Side-chain changes in a nanobody against a Couchioplanes caeruleus phosphotransferase

This site on a phosphotransferase from Couchioplanes caeruleus posed a problem of mixed chemistry. Aromatic and aliphatic side chains lay among acids and arginines, so a binder had to cover nonpolar surface while accommodating the neighbouring charges. All structures and outcomes described here were computed rather than measured.

The target sequence, possibly one domain of the protein, was: MVALSSESVAAWSGIELVERLAGGARNEVVLARRGGRRVVVRRSARSLAALEWELDLLNHLASHGIGVPRLVATDDGRRHVDGVQVHEFVDGRRPRDRPDRQR

The starting binder, a 122-residue nanobody, was: QVQLQESGGGLVQAGGSLRLSCAASGNIFSIAGMGWYRQAPGKEREFVAGITSDGKTYYADSVKGRFTISRDNAKNTVYLQMNSLKPEDTAVYYCAVEKVDYSGGGYLKTYWGQGTQVTVSS

Here is the predicted structure of the unmutated complex.
Amino acid sequence: MVALSSESVAAWSGIELVERLAGGARNEVVLARRGGRRVVVRRSARSLAALEWELDLLNHLASHGIGVPRLVATDDGRRHVDGVQVHEFVDGRRPRDRPDRQR
Amino acid sequence: QVQLQESGGGLVQAGGSLRLSCAASGNIFSIAGMGWYRQAPGKEREFVAGITSDGKTYYADSVKGRFTISRDNAKNTVYLQMNSLKPEDTAVYYCAVEKVDYSGGGYLKTYWGQGTQVTVSS
């Protein structure tokens, strides 16, 4: 096991790692910044097939208007490198439209 | 909570076919996709196939061309047609539902059925 480091994210320009977040059993998760914006760096322990499946599901959700974190591609357009992916930062819950809706 | 009910497992000779079904009920809101995983004795659970709500399909390399996943959206049911079965396909097959969940540092959480045994004899 090798901890996420600046080398792990070399394919994305401008990433500054900030702090480790809780990642669960199959993910290593680090909060980072890129150009003043917060991003999340994840390393997944899933197989390649399962990782591609997960990423396609997230893209599917986004295309239907579900507020999931947008994937940040590498500088040359890849979705992941060695199990590592970068997403835009989203708070620990998916935002609801409004909890009490439109009063 | 989502409830998953698998069916269709059993014993079949090599070269034969089986069709697995899995119906999802209960809290089915926000399901992103459904699929199948399998676990052979002494091995880790592995991805087999998945299907999104709009019908896009994904397969592990080991089953491509032999297995077909499909979905009946009206019934929230996923099917796995398994053809040209090999002894290496012997495993417990688990229906899986992927739902949006931010609480574990990821963005999706997998919910599992009880599993159905598939045994392929030579």

Numbering ran sequentially along each chain, without an antibody scheme. Initially, CDR2 and framework Phe47 of the binder lay against the target helix bearing Trp53, while CDR3 reached target Leu58, Pro69 and His87. Each trial was made on the current lead, at first the starting design, and changes were carried forward only where stated.

Trial 1 made Gly50→Ser in CDR2, where the glycine grazed target Trp53. One would expect this variant to bind far more weakly than the current lead. It could not be placed reliably on the target, perhaps because even a small side chain crowded the indole ring.

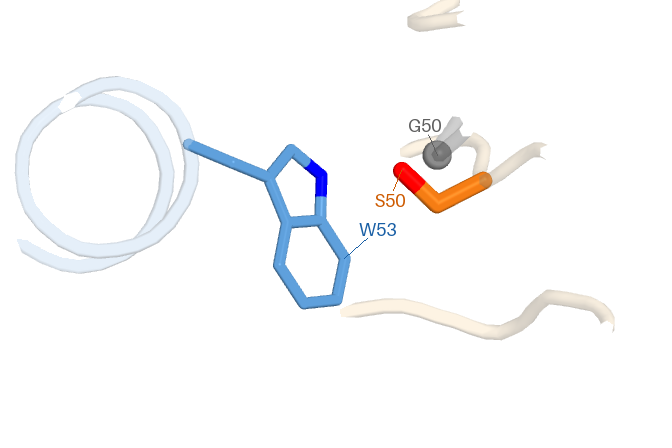
Gly50→Ser beside target Trp53, with the old side chain gray, the new one orange and the target blue. Throughout, dashed lines are the polar contacts of just the one model drawn; a bond that most other predictions lack is treated as absent in the text.

Trial 2 made Gly33→Gln in CDR1, at a glycine in slight contact with target Trp53 and Leu57. The model indicated a greatly weakened interface. No dependable binding geometry emerged, suggesting that glutamine was too bulky here or that the loop needed glycine's backbone freedom.

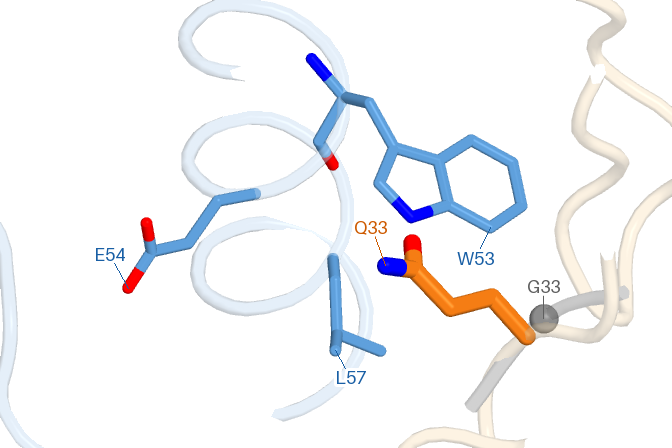
Gly33→Gln with target Trp53, Glu54 and Leu57.

Trial 3 combined Gly33→Asp/Val100→Leu/Tyr107→His/Thr110→Glu, altering the same glycine and three CDR3 residues. Val100 had rested on target Leu61, Tyr107 had fitted against target Arg42, Leu58, Pro69 and His87, and Thr110 had hydrogen-bonded to target Arg46. The best guess from the calculation was much weaker binding. The variant's placement was uncertain. Losing Gly33 may again have mattered, but no change was isolated.

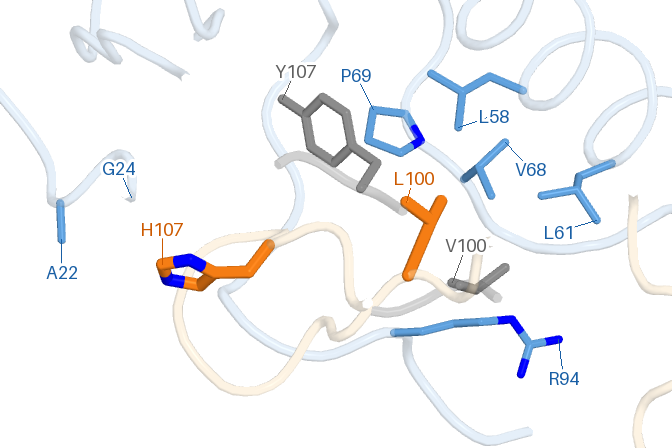
Tyr107→His/Val100→Leu overlaid on the earlier pose, near target Leu58, Leu61, Val68 and Pro69.

Trial 4 made Gly105→Glu/Thr110→Ser in CDR3. Gly105 had skimmed target Ala22, Val29 and Arg42, while Thr110 held its bond to target Arg46. Next to the current lead, the variant was predicted to bind about equally well. Glu105 met target Gly24 and made a backbone hydrogen bond with target Arg42, whereas Ser110 only brushed Arg46. Gain and loss may have cancelled, or both may have been minor.

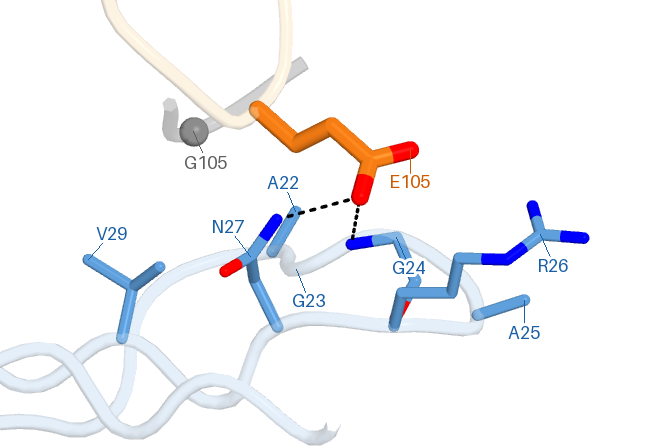
Gly105→Glu beside target Ala22, Gly24, Arg26 and Val29.

Trial 5 made Gly50→Arg/Tyr102→Asn. Gly50 bordered target Trp53, and Tyr102 in CDR3 had leaned on target Pro69 and hydrogen-bonded to the backbone of target Gly67. One would expect far weaker binding than with the current lead. No credible complex was obtained. Given the serine result, arginine at position 50 was a plausible cause, although Asn102 could have contributed.

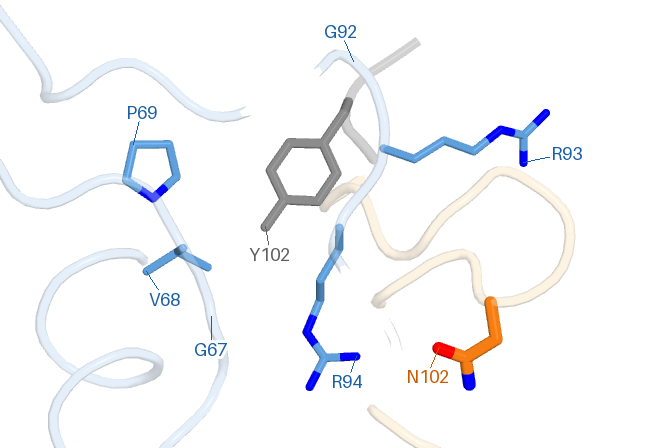
Tyr102→Asn overlaid on the earlier pose, near target Gly67, Pro69, Arg93 and Arg94.

Trial 6 made Ile51→Leu in CDR2, where isoleucine had only marginal contact with target Trp53. In the model, the interface remained about as strong. Leu51 formed a backbone hydrogen bond with Trp53, while binder Thr52 lost its packing on that ring, apparently an even exchange.

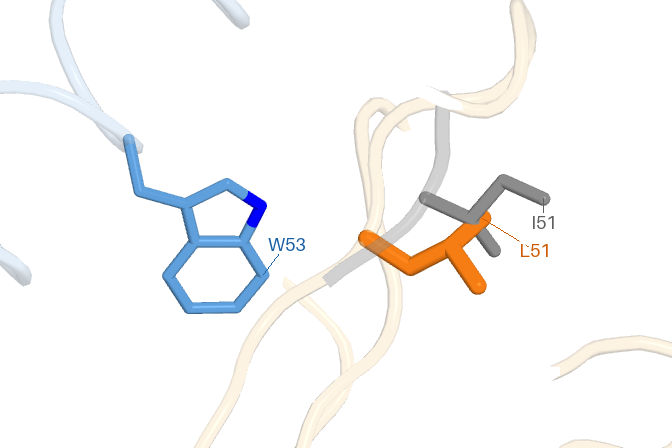
Ile51→Leu beside target Trp53.

Trial 7 made Thr110→Val, replacing the CDR3 residue hydrogen-bonded to target Arg46 with a nonpolar one of similar shape. The computed estimate was essentially unchanged binding. Val110 scarcely reached Arg46, and binder Val100 gained contact with target Val68. Binder Glu98 acquired a hydrogen bond to target Trp53 but approached the like charge of target Glu54. As in trial 4, the threonine's bond appeared dispensable.

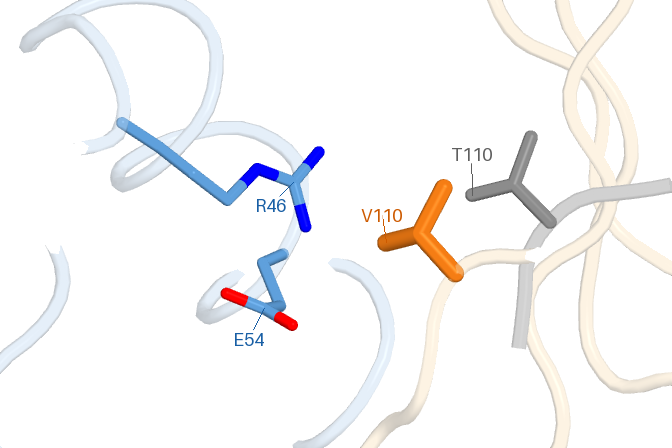
Thr110→Val with target Arg46 and Glu54.

Trial 8 made Gly33→Pro/Tyr107→Ala, at the CDR1 glycine beside target Trp53 and Leu57 and the CDR3 ring set against target Arg42, Leu58, Pro69 and His87. Next to the current lead, predicted binding was far worse. The variant found no convincing orientation. Proline could have distorted CDR1 and alanine could have left nonpolar surface uncovered, but their effects were inseparable.

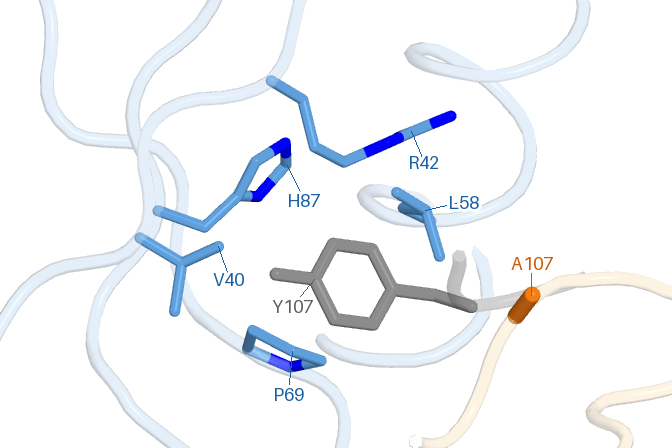
Tyr107→Ala overlaid on the earlier pose, among target Val40, Arg42, Leu58, Pro69 and His87.

Trial 9 made Tyr58→Trp in CDR2. The tyrosine had lain against target Trp53 and Asp56, hydrogen-bonding to the latter. One would expect this variant to bind about as tightly as the current lead. Trp58 preserved those interactions and reached target His60. However, binder Ser53 lost its hydrogen bond to His60, and binder Glu98 and Val100 lost their packing on target Trp53 and Leu61, respectively, possibly offsetting the larger ring's gain.

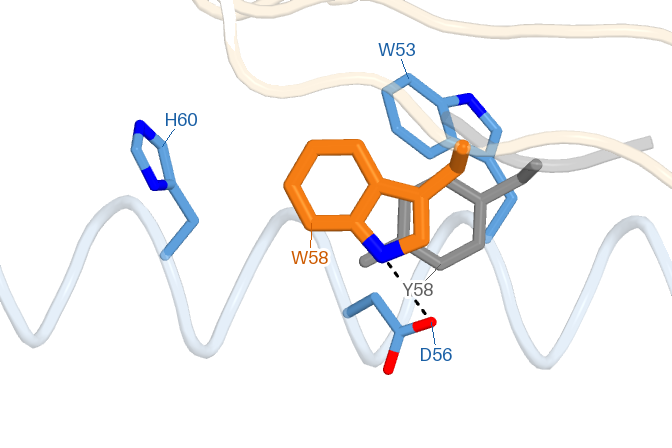
Tyr58→Trp with target Trp53, Asp56 and His60.

Trial 10 made Tyr107→Phe, removing the hydroxyl from the CDR3 ring that touched target Arg42, Leu58, Pro69 and His87. The model indicated a stronger interface, and the variant became the current lead. Phe107 kept those contacts and added target Val40. Binder Val100 shifted from target Leu61 to Val68, and binder Tyr102 lost its bond to target Gly67. This largely nonpolar patch probably suited a ring with no hydroxyl to strip of water.

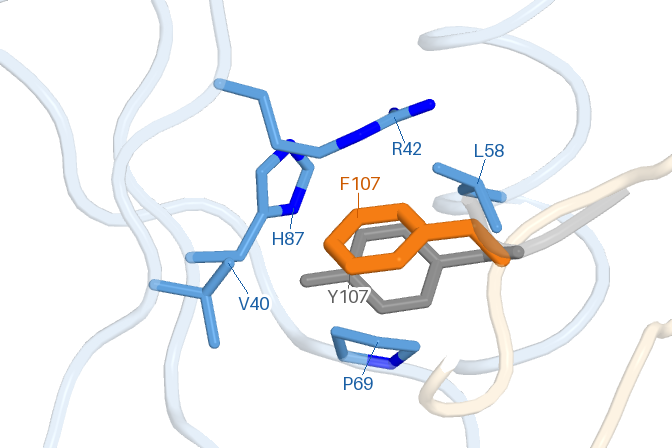
Tyr107→Phe among target Val40, Arg42, Leu58, Pro69 and His87.

Trial 11 combined Ile51→Tyr/Tyr58→His/Glu98→Tyr/Leu108→Asn. In CDR2, Ile51 had grazed target Trp53, and Tyr58 had covered target Trp53 and Asp56. In CDR3, Glu98 had touched target Trp53 and Leu57, and Leu108 had lain on target Leu57 and Leu58. The best guess from modelling was greatly weakened binding. No trustworthy arrangement resulted. Crowding around Trp53 or a polar amide facing the leucines might have been responsible.

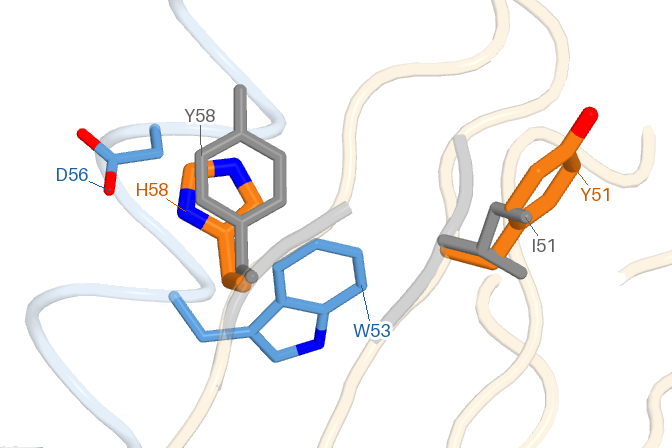
Tyr58→His/Ile51→Tyr overlaid on the earlier pose, beside target Trp53 and Asp56.

Trial 12 made Ser53→Ile/Gly104→Leu. Ser53 in CDR2 by then only brushed target His60, and Gly104 in CDR3 had no persistent target contact. Next to the current lead, the variant was predicted to bind better, and both changes were kept. Neither new residue added contacts, so the explanation was not evident locally. Elsewhere, binder Ile51 gained a backbone hydrogen bond with target Trp53, binder Lys56 a salt bridge with target Asp56, and binder Tyr58 contact with target Glu52, while binder Thr52 left His60. CDR2 may have settled differently, although neither change could be credited alone.

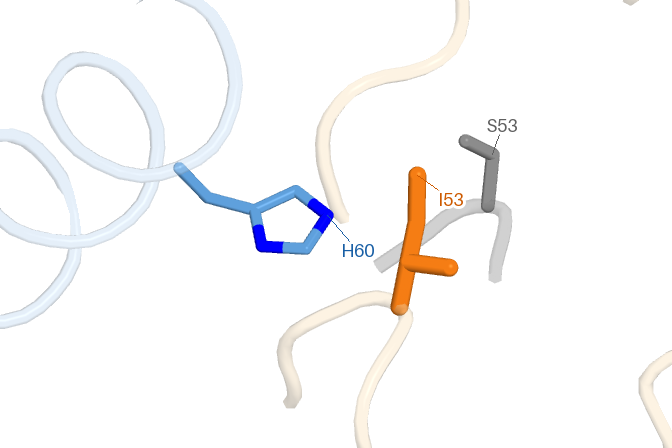
Ser53→Ile beside target His60.

Trial 13 combined Gly50→Pro/Leu104→Val/Phe107→Tyr/Thr110→His. Gly50 and Thr110 had lightly touched target Trp53 and Arg46, respectively, Leu104 had no steady partner, and Phe107 occupied the patch around target Val40. One would expect far weaker binding than with the current lead. The complex was poorly defined. Replacing Gly50 and restoring the hydroxyl at position 107 were both suspects, judging by earlier single changes.

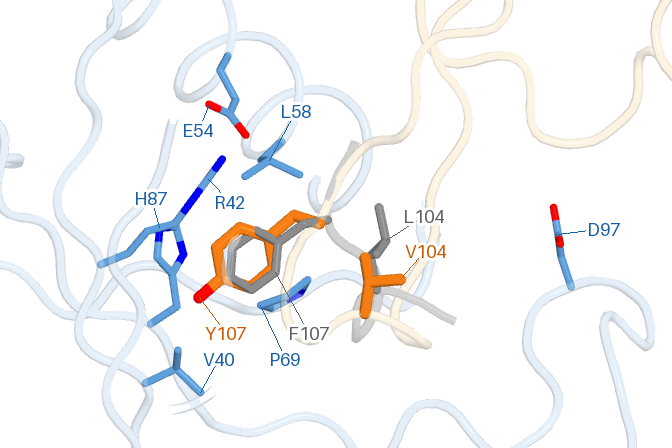
Phe107→Tyr/Leu104→Val with target Val40, Arg42, Leu58, Pro69 and His87.

Trial 14 made Thr52→Pro/Ser103→Arg. Thr52 in CDR2 had rested on target Leu57, whereas Ser103 in CDR3 made no lasting contact. The model showed a much weaker interface. Pro52 met target Trp53 and His60, and Arg103 found no regular partner. Binder Ile51 lost its backbone bond with Trp53 and binder Lys56 its salt bridge with target Asp56. Proline may have reshaped CDR2, though an effect of arginine was not excluded.

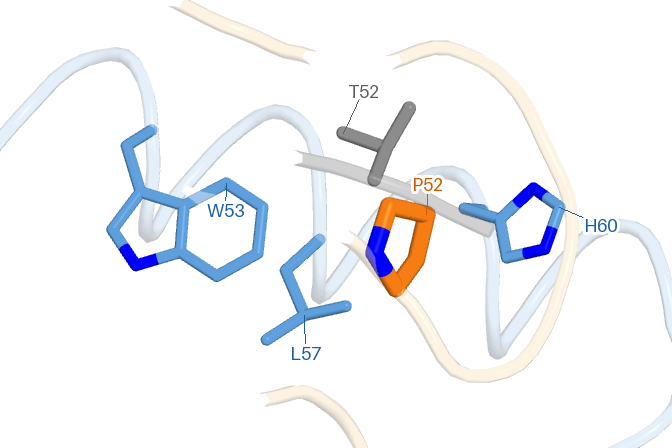
Thr52→Pro with target Trp53, Leu57 and His60.

Trial 15 made Gly50→Ala, adding a methyl group where CDR2 skimmed target Trp53. The computed estimate was much weaker binding. Ala50 packed against Trp53, and binder Thr52 moved from target Leu57 to that ring. The backbone bond from binder Ile51 to Trp53 disappeared, as did a salt bridge between binder Glu98 and target Arg46. The methyl probably acted as a wedge, adding a contact while disturbing the surrounding fit.

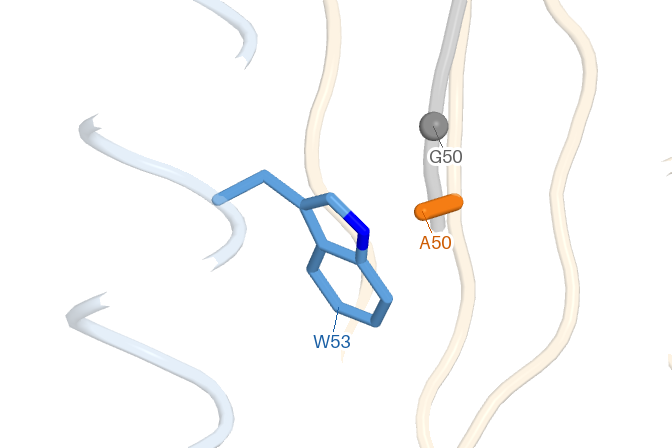
Gly50→Ala beside target Trp53.

Trial 16 combined Thr52→Gly/Asp54→Gly/Val100→Pro/Tyr102→Arg. In CDR2, Thr52 had contacted target Leu57, and Asp54 had grazed target His60. In CDR3, Val100 had rested on target Val68, and Tyr102 had brushed target Ile66 and Gly67. Next to the current lead, the variant was predicted to bind better, and all four changes were kept. Gly52 barely reached target Trp53, and Gly54 had no steady contact. Pro100 covered target Leu61 and Val68, while Arg102 lay along target Arg94 and hydrogen-bonded to the backbone of target Arg93.

Binder Tyr37, Ile53 and Leu108 gained packing on target Trp53, Leu57 and Glu54, respectively, whereas binder Ala32 left target Leu61 and binder Glu98 left Leu57. A trimmer CDR2 may have sat closer to the helix as CDR3 extended its reach, but individual contributions remained unresolved.

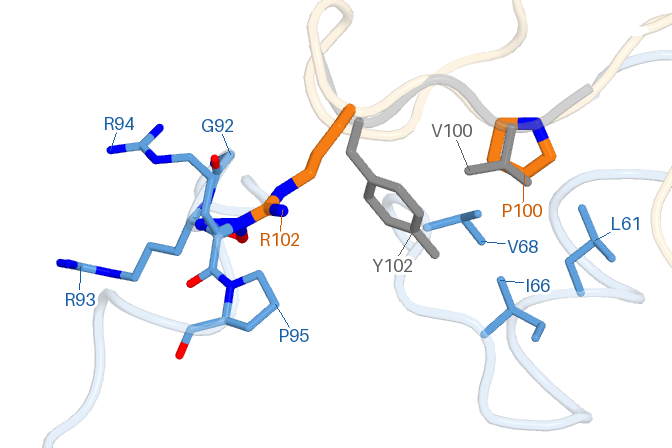
Tyr102→Arg/Val100→Pro with target Leu61, Val68, Arg93 and Arg94.

The trial 16 variant was the best overall, with a confidently modelled interface and far better predicted binding than the start. It carried Thr52→Gly/Ser53→Ile/Asp54→Gly/Val100→Pro/Tyr102→Arg/Gly104→Leu/Tyr107→Phe.

Its sequence was: QVQLQESGGGLVQAGGSLRLSCAASGNIFSIAGMGWYRQAPGKEREFVAGIGIGGKTYYADSVKGRFTISRDNAKNTVYLQMNSLKPEDTAVYYCAVEKPDRSLGGFLKTYWGQGTQVTVSS

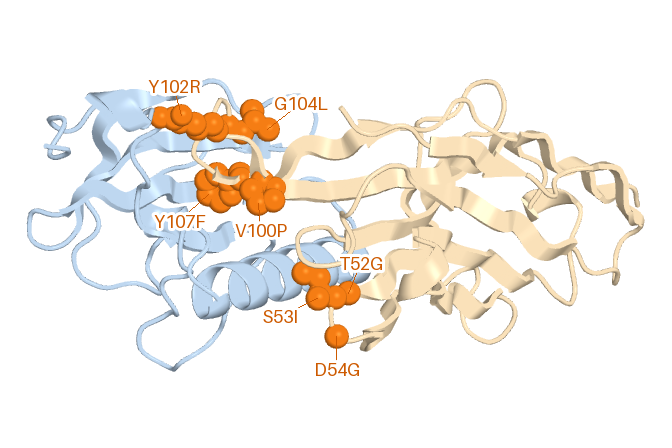
The whole final complex, with the target pale blue, the binder pale orange and side chains differing from the start as orange spheres.

Overall, the predictions favored a binder that enclosed target Trp53 with aromatic residues (Tyr37, Phe47 and Tyr58) and a backbone hydrogen bond from Ile51. Nonpolar binder side chains covered the adjoining surface, with Ile53 and Leu108 on target Leu57, Pro100 on target Leu61 and Val68, and Phe107 among target Val40, Leu58 and Pro69. Charged binder residues supplied polar links, from Lys56 to target Asp56, Glu98 to target Arg26 and Arg46, and Arg102 to the backbone of target Arg93. Of the retained changes, only Phe107 was shown to help by itself.

The predictions tolerated leucine at binder position 51, tryptophan at 58 and valine at 110. They disfavored a hydroxyl on the ring at 107 and every variant that replaced binder Gly33 or Gly50, suggesting that these positions beside target Trp53 were best left without side chains.